# Case Study: Recognition of a Lipocalin-like Protein by a Designed Minibinder

The target is a lipocalin-like domain-containing protein from Flavobacterium; the sequence shown may be one domain of it. The binder is a minibinder of 67 residues. Structures and outcomes alike are computed: each effect reflects how a structure prediction model scores the interface, and no experiment has confirmed any of them.

Target sequence: MKKMKFVLLAAAGCLVLACDDERTTGNHDITGTYNLTAFNAPRAVDYDEDGVSSINLMEESRCFDDSRITINRDGTYILEENFISIQGTISFCDARVTKGTWTRSENSLTTTSDLDNDIVVNHYVFKTGNGMSGNTMTMITPNTSFPVRDGSGNPQSSSGTVGVTYTENPDNSY

Starting design: QPRPRRVVIRGPRYNPRTGYIRYVYEEEEPNPEGRRRTFTAHAPADDPDGEERLKREIEAIAAELDQ

A model of the two together, with the target as the first chain:
């Protein structure tokens, strides 16, 4: 094996930050921008009315495109959600920005919103990618609304367990 | 009362299995956040007033969303 330079950082004077340029702690590996790659409904939906149903609603609507979460080193995060909003028989692409703080424990990432009257705590499971895919954060939430259509094509809201996955882009130009 | 918002229709599509037309409407001008929202809705193909009724409903929704 070669020399992977695993340096023991027990000595106080050797807390030289040069040892921090790579995985010295798992916490530094999760900062960055993660793009939404899956919005998984509890069952397949043909929302774009092309005759093909999908569990991943990103295959059924462009409204989810460019949704992302950014995890910053200063302990803050920004969540930019693009989603389908329904009013009556009309649907449209809507957007929401949530900001707050994050903490980490091993493979768990917890976000807490920084909104005045709306404190929301979310839990993500972090998974390290392999050489073929980037790192991911997945949140699975029961009793969550997702869009469907009735027999006339009108949008309806249904409820069930929804899974969202954000995937880190290997390109780091942020 | 909210300022009226205007939308234009884009690419209606008939669905012969349901007998409905899917309408897509887009805002003529960006909203205050700089976006031109799109809206989808359906009405029966044999409803001669469906397109205009949906346009008015969508313009009302768009005006309320700007508040």
């Amino acid at each position: 094996m070669k020399k992977m330079k695993f340096v023991l950082l027990a000595a106080a004077g050797c807390l030289v930050l040069a040892c921090d340029d790579e995985r010295t702690t798992g916490n530094h590996d999760i900062t960055g921008t993660y793009n939404l790659t899956a919005f998984n409904a509890p069952r397949a939906v043909d929302y774009d009315e092309d005759g093909v149903s999908s569990i991943n609603l990103m295959e059924e609507s462009r409204c989810f495109d460019d949704s992302r979460i950014t995890i910053n080193r200063d302990g803050t995060y920004i969540l930019e959600e693009n989603f389908i909003s329904i009013q009556g028989t009309i649907s449209f692409c809507d957007a929401r920005v949530t900001k707050g703080t994050w903490t980490r424990s091993e493979n768990s990432l917890t976000t807490t919103s920084d909104l005045d009257n709306d404190i929301v705590v979310n839990h993500y499971v972090f998974k390290t990618g392999n050489g073929m895919s980037g790192n991911t954060m997945t949140m699975i939430t029961p009793n969550t609304s997702f869009p469907v259509r009735d027999g006339s094509g009108n949008p309806q809201s249904s409820s069930g367990t929804v899974g969202v996955t954000y995937t880190e882009n290997p390109d780091n130009s942020y | 009362q909210p300022r009226p918002r205007r939308v234009v229709i884009r690419g209606p599509r008939y669905n012969p299995r349901t007998g409905y037309i899917r309408y897509v409407y887009e805002e003529e001008e960006p909203n205050p956040e700089g976006r031109r929202r799109t809206f989808t809705a359906h009405a029966p193909a044999d409803d001669p007033d469906g397109e205009e009724r949906l346009k008015r409903e969508i313009e009302a929704i768009a005006a309320e969303l700007d508040q």

The starting design meets the target through two neighboring surfaces. The first is nonpolar. Phe39 and Ala41 on the binder's strand 4, with Ile58, Ile61 and Leu65 on its helix 1, cover the target's Ile90 and Phe92, and Ile61 also reaches the target's Gln87. The second is polar. Binder Arg22 forms a salt bridge with target Glu49 and a hydrogen bond to the backbone of target Asp48, while binder His42 hydrogen-bonds to Glu49 and to the backbone of Gly153. Between them, binder Thr40 pairs backbone to backbone with target Ser91 and adds a further hydrogen bond to it. Binder Tyr20 lies against target Ser152 and hydrogen-bonds to it.

Each step below is compared with the parent sequence, meaning the best design so far.

## Step 1: p.Phe39Leu

The change is in strand 4 of the binder, where Phe39 rests its aromatic ring on target Ile90 and Phe92. Leucine is also nonpolar, but smaller and without a ring.

With p.Phe39Leu, the binder is predicted to hold the target far less firmly. The model no longer places the complex with confidence, so there are no new contacts to read. The likely reason is that leucine cannot replace the aromatic surface lost against Ile90 and Phe92. The parent sequence stays as it was.

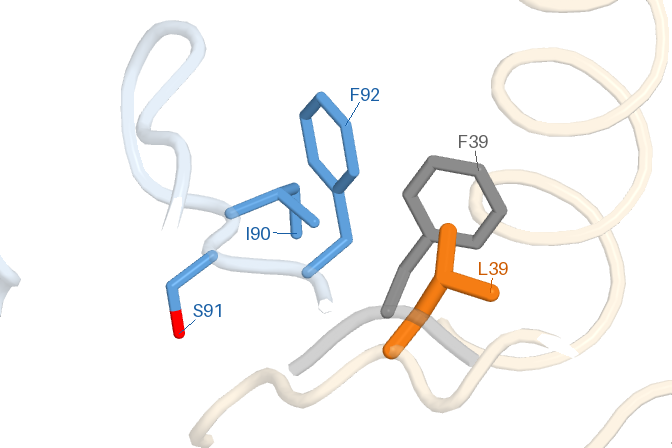
Close-up of p.Phe39Leu, with the old side chain gray, the new one orange, and target residues Ile90, Ser91 and Phe92 blue. Only one of the repeated predictions is pictured each time, with dashes for its possible hydrogen bonds; only those that persist from model to model count as bonds in the text.

## Step 2: p.Arg22Glu, p.Arg35Ala, p.Phe39Leu and p.His42Tyr

Four changes arrive together. Arg22 bonds to target Asp48 and Glu49, Arg35 only grazes target Ala95, Phe39 covers Ile90 and Phe92, and His42 contacts Glu49 and Gly153.

With these four changes, predicted binding comes out far weaker than for the parent sequence. Again no dependable placement emerges. p.Phe39Leu alone already gives a large predicted loss, so the other three cannot be judged here. A glutamate at 22 would plausibly add repulsion, since it replaces a positive charge facing the acidic Glu49 with a negative one. None of the four is kept.

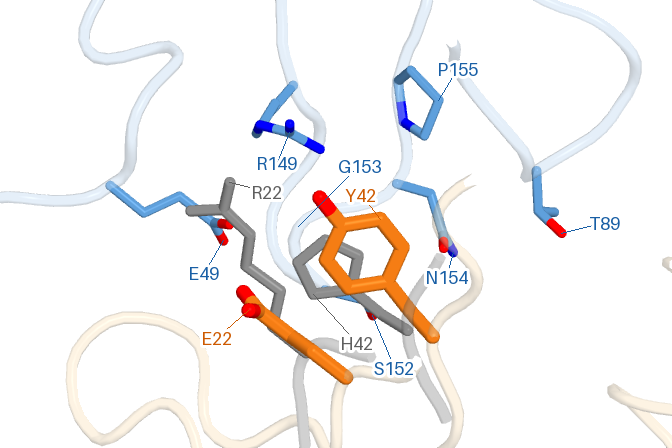
Close-up of p.His42Tyr and p.Arg22Glu laid onto the earlier design's pose, with target residues Glu49, Thr89, Arg149, Ser152, Gly153, Asn154 and Pro155.

## Step 3: p.His42Gln and p.Ile58Leu

His42 contacts target Glu49 and Gly153 from strand 4. Ile58, on helix 1, lies against target Ile90. Both changes are moderate: one polar side chain for another, and one aliphatic side chain for its isomer.

Once p.His42Gln and p.Ile58Leu are made, the interaction with the target is predicted to be undermined. Leu58 still covers Ile90. Gln42 stays against Gly153 and bonds to the backbone of Ser152 and to Asn154, but its bond to Glu49 is gone. Losing that charged partner may explain the decline, though the pair was not separated. The parent sequence is unchanged.

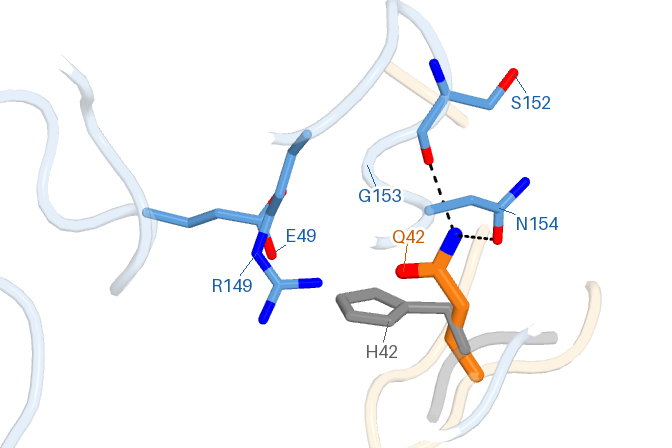
Close-up of p.His42Gln, with target residues Glu49, Arg149, Ser152, Gly153 and Asn154.

## Step 4: p.Thr40Val

Thr40 pairs with target Ser91 through its backbone and makes an additional hydrogen bond to the same residue. Valine is close to threonine in size but has no hydroxyl.

The p.Thr40Val variant can be summed up simply: it is predicted to bind the target about the same. The backbone pairing with Ser91 survives and the additional bond disappears, as does binder Arg22's bond to the backbone of Asp48. The backbone pairing probably matters more here than the hydroxyl. The change is not carried forward.

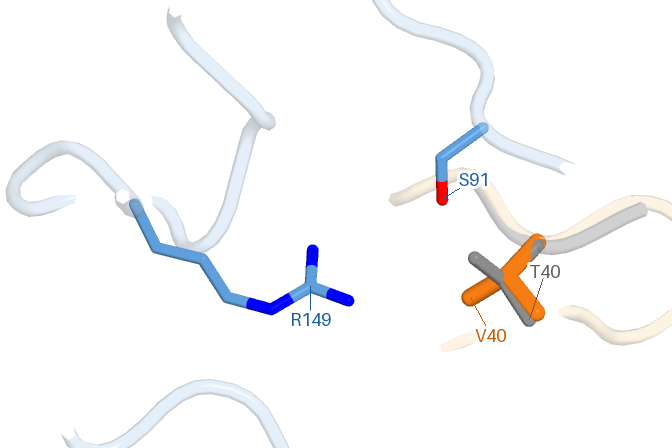
Close-up of p.Thr40Val, with target residues Ser91 and Arg149.

## Step 5: p.Arg13Val

Arg13 sits on strand 2 of the binder and has no lasting contact with the target. The change removes a long, positively charged side chain in favor of a short nonpolar one.

For binding to the target, p.Arg13Val is predicted to be inconsequential. Val13 makes no lasting contact either, which fits the level result. The parent sequence keeps Arg13.

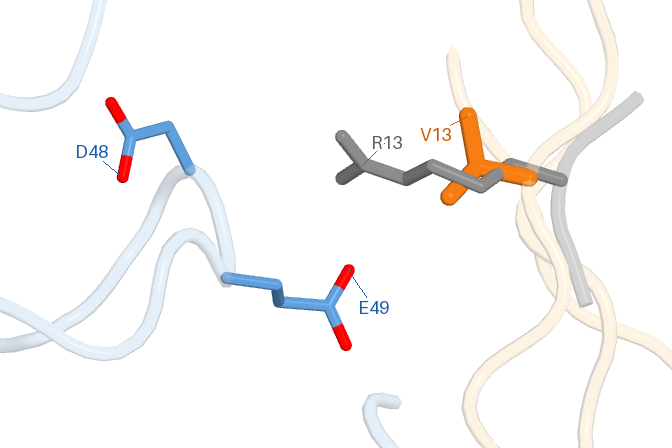
Close-up of p.Arg13Val, with target residues Asp48 and Glu49.

## Step 6: p.Ile61Leu

Ile61 lies on helix 1 and touches target Gln87, Ile90 and Phe92, near the middle of the nonpolar surface. Leucine has the same size and the same nonpolar character, with its branch one carbon further out.

When p.Ile61Leu is introduced into the parent sequence, predicted binding improves. Leu61 touches the same three target residues, so the contacts do not show where the gain comes from; a better fit of the shifted branch is a possibility. The change is kept, and the parent sequence now carries Leu61.

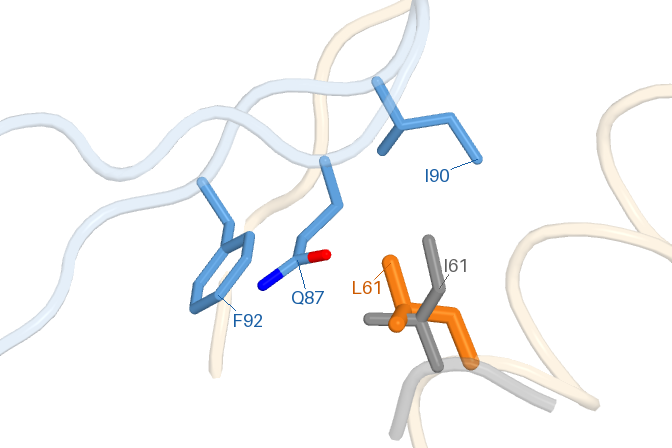
Close-up of p.Ile61Leu, with target residues Gln87, Ile90 and Phe92.

## Step 7: p.His42Lys and p.Leu65Phe

His42 again bonds to target Glu49 and the backbone of Gly153. Leu65, on helix 1, covers target Phe92. The changes bring in a longer, positively charged side chain and a bulkier, aromatic one.

With p.His42Lys and p.Leu65Phe, the binder is predicted to hold the target far less firmly. The model gives no trustworthy placement, and the two changes are not separated. The added bulk of phenylalanine may be hard to accommodate beside Phe92, but this remains a guess. Neither change is kept.

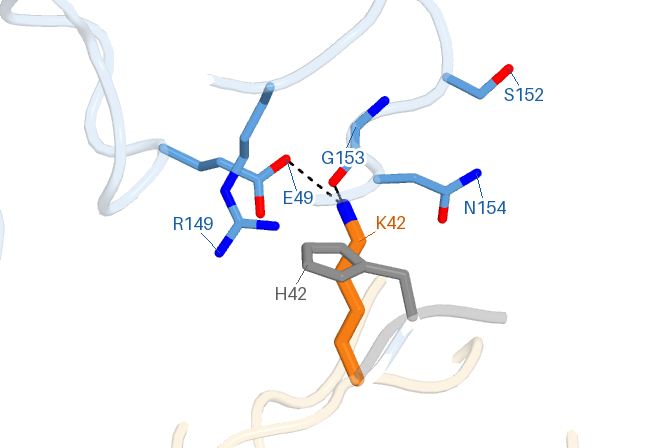
Close-up of p.His42Lys, with target residues Glu49, Arg149, Ser152, Gly153 and Asn154.

## Step 8: p.Asn15Lys and p.Thr38Ser

Asn15, on strand 2, has only a marginal contact with target Glu49. Thr38, on strand 4, lies at the fringe of target Ser91, Phe92 and Cys93.

With these two changes, predicted binding comes out about equal to the parent sequence. Lys15 itself finds no lasting contact, but its neighbors shift: Pro16 now rests on Glu49 and Arg17 forms a salt bridge with it. Ser38 pairs backbone to backbone with Cys93. Why these additions bring no predicted gain is not evident from the contacts. The parent sequence stands.

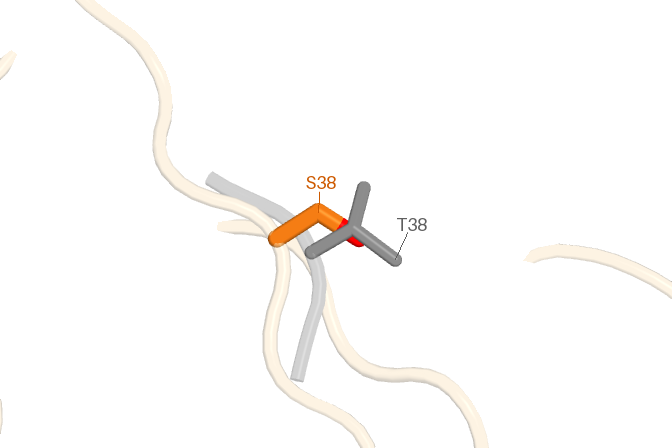
Close-up of p.Thr38Ser, with no target residue close enough to be drawn.

## Step 9: p.Arg13His, p.Thr40Glu, p.His42Lys and p.Leu65Val

Arg13 has no lasting contact, Thr40 pairs with target Ser91 through its backbone, His42 bonds to Glu49 and Gly153, and Leu65 covers Phe92.

Once all four are made, the interaction with the target is predicted to be preserved as in the parent sequence. Glu40 keeps the backbone pairing and adds a salt bridge to target Arg149. Lys42 forms a salt bridge with Glu49 and still bonds to the backbone of Gly153, though it sits near the like-charged Arg149. Val65 still covers Phe92, and His13 touches nothing. Binder Arg22 loses its bond to Asp48. The new charge pairs may offset these costs. The parent sequence is retained.

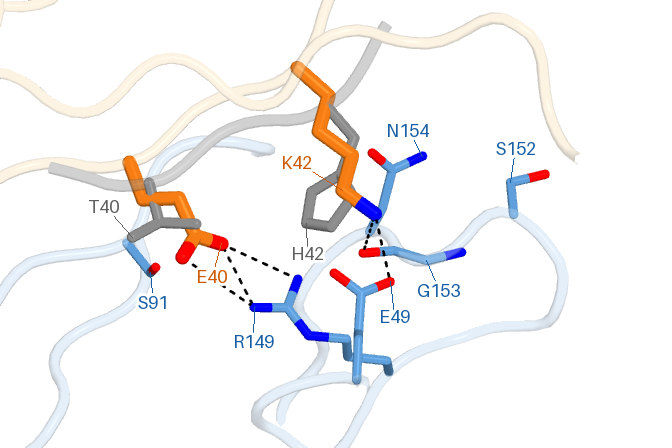
Close-up of p.His42Lys and p.Thr40Glu, with target residues Glu49, Ser91, Arg149, Ser152, Gly153 and Asn154.

## Step 10: p.Tyr20Arg, p.Arg22Thr, p.Thr40Pro and p.His42Val

Tyr20 lies against target Ser152. Arg22 bonds to the backbone of Asp48, close to the like-charged Arg149 of the target. Thr40 pairs with Ser91, and His42 contacts Glu49 and Gly153.

The four-change variant gives a plain answer: it is predicted to bind the target worse. There are gains: Arg20 forms a salt bridge with Glu49, bonds to the backbone of Gly151 and lies against Ser152 and Gly153, while binder Asn15 bonds to the backbone of Glu49. Thr22 keeps the bond to Asp48, and Pro40 bonds to Ser91 through its own backbone. Val42, however, touches Glu49 and Arg149 without any hydrogen bond, and binder Phe39 loses Ile90. That weakened nonpolar contact may contribute, but no single change can be blamed. All four are dropped.

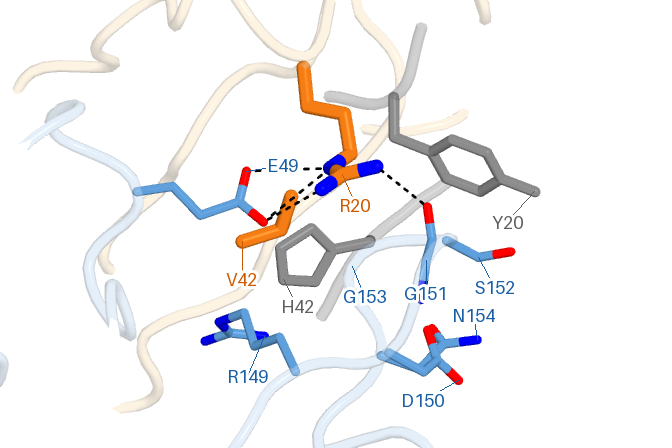
Close-up of p.His42Val and p.Tyr20Arg, with target residues Glu49, Arg149, Asp150, Gly151, Ser152, Gly153 and Asn154.

## Step 11: p.Arg13Tyr, p.Tyr20Leu, p.His42Asp and p.Ile58Pro

Arg13 is without lasting contact, Tyr20 lies against target Ser152, His42 bonds to Glu49 and Gly153, and Ile58 covers Ile90 from helix 1.

For binding to the target, this combination is predicted to be very harmful. No reliable placement remains to examine. Proline disfavors a helix, so p.Ile58Pro may disturb the helix that supplies much of the nonpolar contact, but the four changes are not separated. The parent sequence is unchanged.

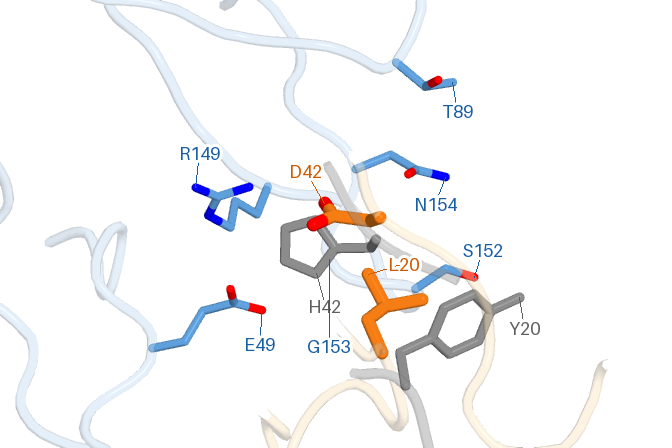
Close-up of p.His42Asp and p.Tyr20Leu laid onto the earlier design's pose, with target residues Glu49, Thr89, Arg149, Ser152, Gly153 and Asn154.

## Step 12: p.Leu61Arg

Leu61, kept since step 6, touches target Gln87, Ile90 and Phe92. The change puts a long, positively charged side chain in its place.

When p.Leu61Arg is introduced into the parent sequence, predicted binding declines sharply. The complex can no longer be placed with confidence. The likely reason is that a charge is poorly suited to a surface formed largely by Ile90 and Phe92. Leu61 stays.

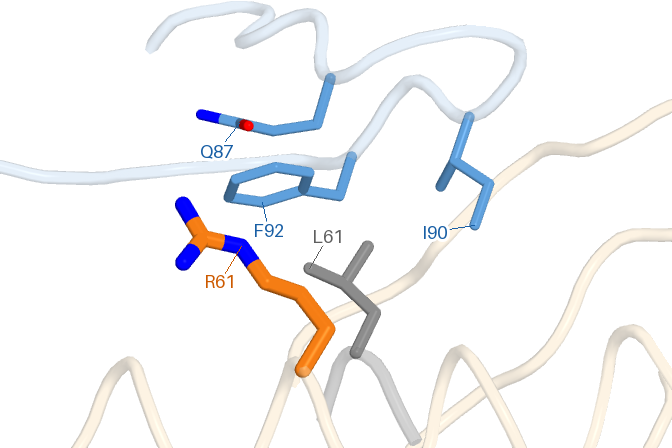
Close-up of p.Leu61Arg, with target residues Gln87, Ile90 and Phe92.

## Step 13: p.Glu57Lys and p.Leu65Met

Both changes are on helix 1. Glu57 only skims target Ile90, and Leu65 covers Phe92.

With p.Glu57Lys and p.Leu65Met, the binder is predicted to hold the target less firmly. Yet Lys57 still skims Ile90 and Met65 still covers Phe92, so the contacts do not explain the loss or show which change causes it. Neither is carried forward.

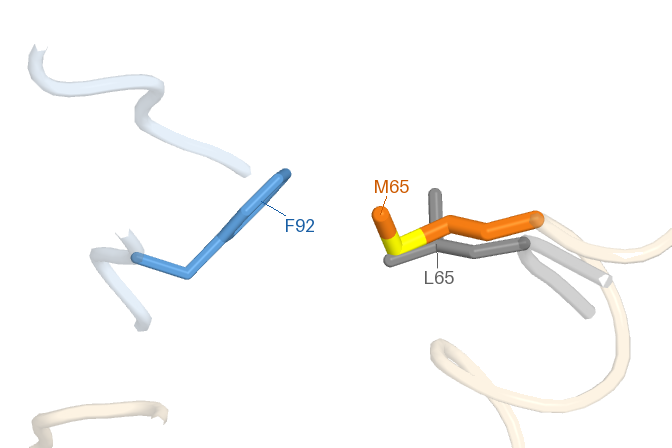
Close-up of p.Leu65Met, with target residue Phe92.

## Step 14: p.Ile9Leu and p.Glu33Gln

Ile9 is on strand 1 and Glu33 in a loop; neither has a lasting contact with the target. One change is between aliphatic isomers, and the other removes a negative charge.

With these two changes, predicted binding comes out stronger than for the parent sequence. Leu9 and Gln33 still do not touch the target, so the contacts offer no explanation; an indirect effect through the binder's own fold is possible. Both changes are kept.

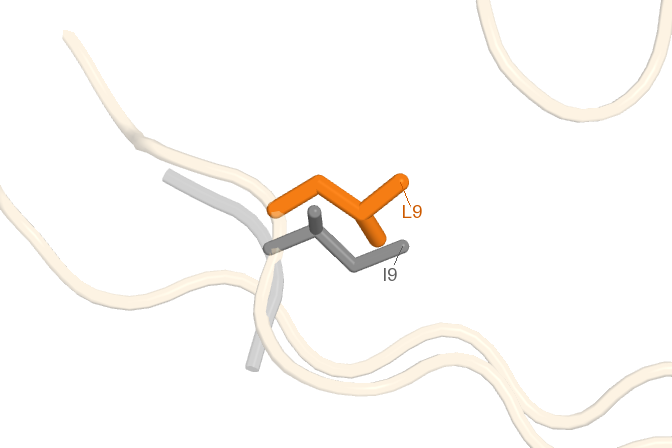
Close-up of p.Ile9Leu, with no target residue close enough to be drawn.

## Step 15: p.Asn15Leu, p.Tyr20Ser, p.Ile21Thr and p.Thr40Val

Asn15 has a marginal contact with target Glu49, Tyr20 lies against Ser152, Ile21 touches nothing on the target, and Thr40 pairs with Ser91 through its backbone.

Once these four are made, the interaction with the target is predicted to be strengthened. Leu15 now rests on Glu49, and binder Arg13 bonds to the backbone of Asp48 and Glu49. Val40 keeps its pairing, Ser20 has only a slight contact with Ser152, and Thr21 has none. Arg22 loses its bond to Asp48, and His42 its contact with Gly153. Arg13's new bonds may help outweigh these losses, but the credit cannot be divided. All four changes enter the parent sequence.

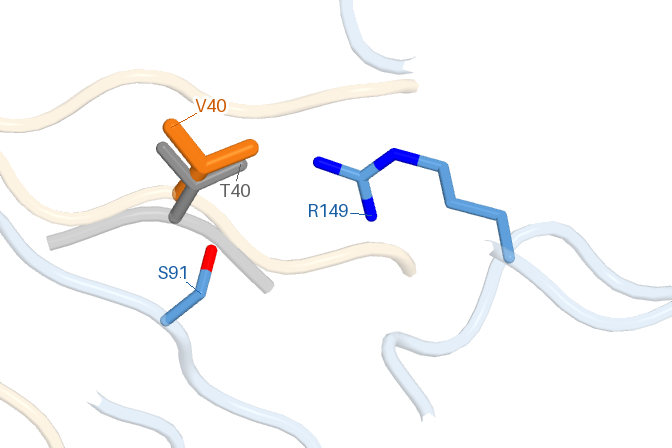
Close-up of p.Thr40Val, with target residues Ser91 and Arg149.

## Step 16: p.Arg22His and p.Phe39Val

Arg22 forms a salt bridge with target Glu49 while lying near the like-charged Arg149. Phe39 covers Ile90 and Phe92.

The verdict on the p.Arg22His and p.Phe39Val variant is clear: it is predicted to bind the target far worse. No confident arrangement is left to inspect. Valine, like leucine in step 1, lacks the aromatic surface of phenylalanine, which probably accounts for part of the loss; the share due to His22 is unknown. The parent sequence stays.

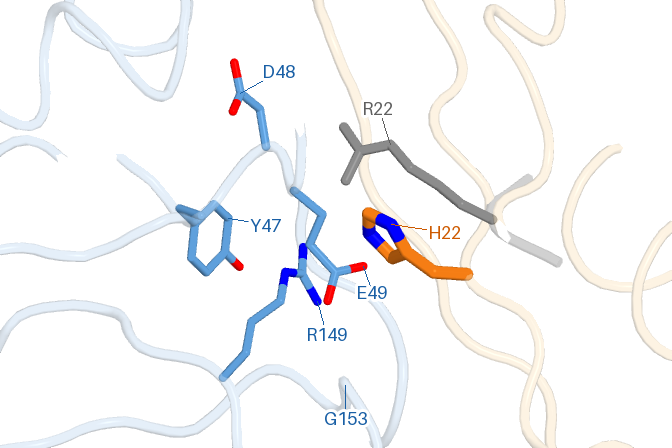
Close-up of p.Arg22His, with target residues Tyr47, Asp48, Glu49, Arg149 and Gly153.

## Step 17: p.Arg3Pro

Arg3 lies in a loop near the start of the binder, without lasting contact with the target. Proline removes its charge and stiffens the chain.

For binding to the target, p.Arg3Pro is predicted to be inconsequential. Pro3 touches nothing on the target, as expected for a position away from the interface. Binder Arg35 gains a contact with target Ala95, with no visible benefit. The change is not kept.

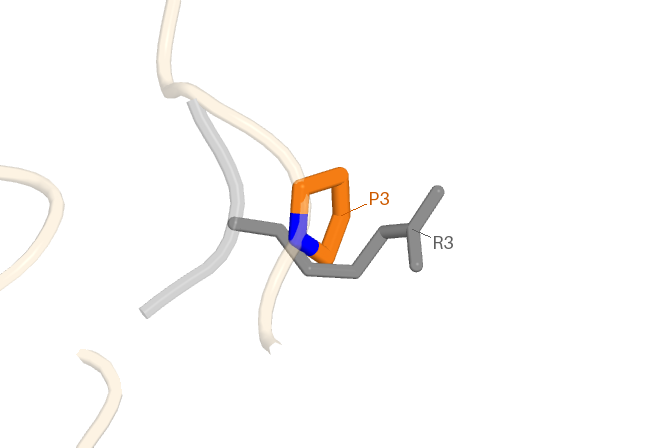
Close-up of p.Arg3Pro, with no target residue close enough to be drawn.

## Step 18: p.Arg3Pro and p.Tyr25Phe

The change at Arg3 returns, now beside one at Tyr25 on strand 3. Neither residue has a lasting contact with the target, and p.Tyr25Phe removes only a hydroxyl.

When both are introduced into the parent sequence, predicted binding holds steady. Pro3 and Phe25 also remain out of contact, which fits the result. Neither change is carried forward.

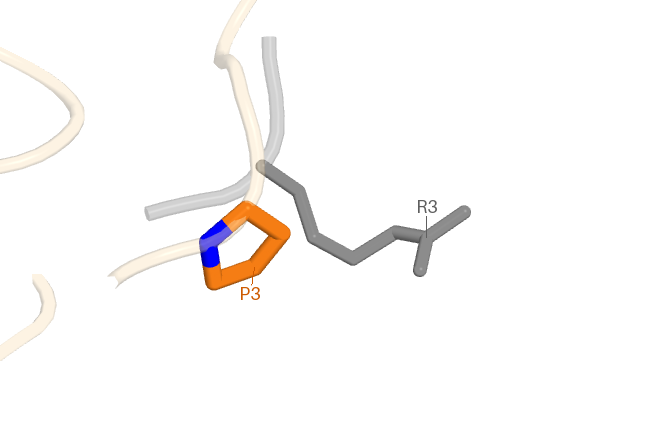
Close-up of p.Arg3Pro, with no target residue close enough to be drawn.

## The best design

The best design is the one reached at step 15, with Leu9, Leu15, Ser20, Thr21, Gln33, Val40 and Leu61 in place of the original residues. It is predicted to bind far better than the starting design.

Final sequence: QPRPRRVVLRGPRYLPRTGSTRYVYEEEEPNPQGRRRTFVAHAPADDPDGEERLKREIEALAAELDQ

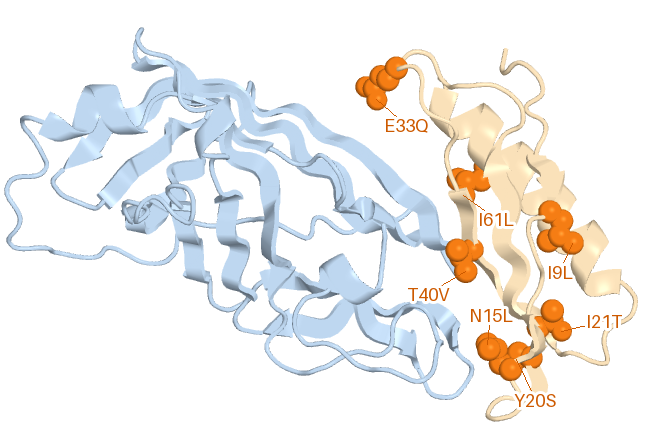
The whole final complex, with the target pale blue, the binder pale orange, and the side chains that differ from the start shown as orange spheres.

## What this target wants from a binder

The predictions favor a nonpolar core set against target Ile90 and Phe92. Binder position 39 calls for phenylalanine: leucine alone brings a large predicted loss, and valine fares no better in company. Position 61 wants an aliphatic side chain, with leucine preferred to isoleucine and arginine strongly disfavored. Positions 58 and 65 also serve this core. Keeping isoleucine and leucine there is the cautious choice, although their substitutes were only tried alongside other changes, and valine at 65 was tolerated in one such set.

Around target Glu49, the predictions favor polar or positively charged partners. Arg22 and His42 fill that role in the best design. Lysine at 42 was tolerated in one combination but not in another, so its value depends on context or on its companions. Acidic residues at 22 or 42 look unwise on charge grounds, though neither was tested alone.

At position 40, the backbone pairing with target Ser91 is the feature to preserve; the side chain can be threonine or valine. Positions 3 and 13 tolerate change, but Arg13 is worth keeping where it can reach the backbone of Asp48 and Glu49. Above all, the predictions advise against shrinking the aromatic contact at 39 or placing a charge at 61.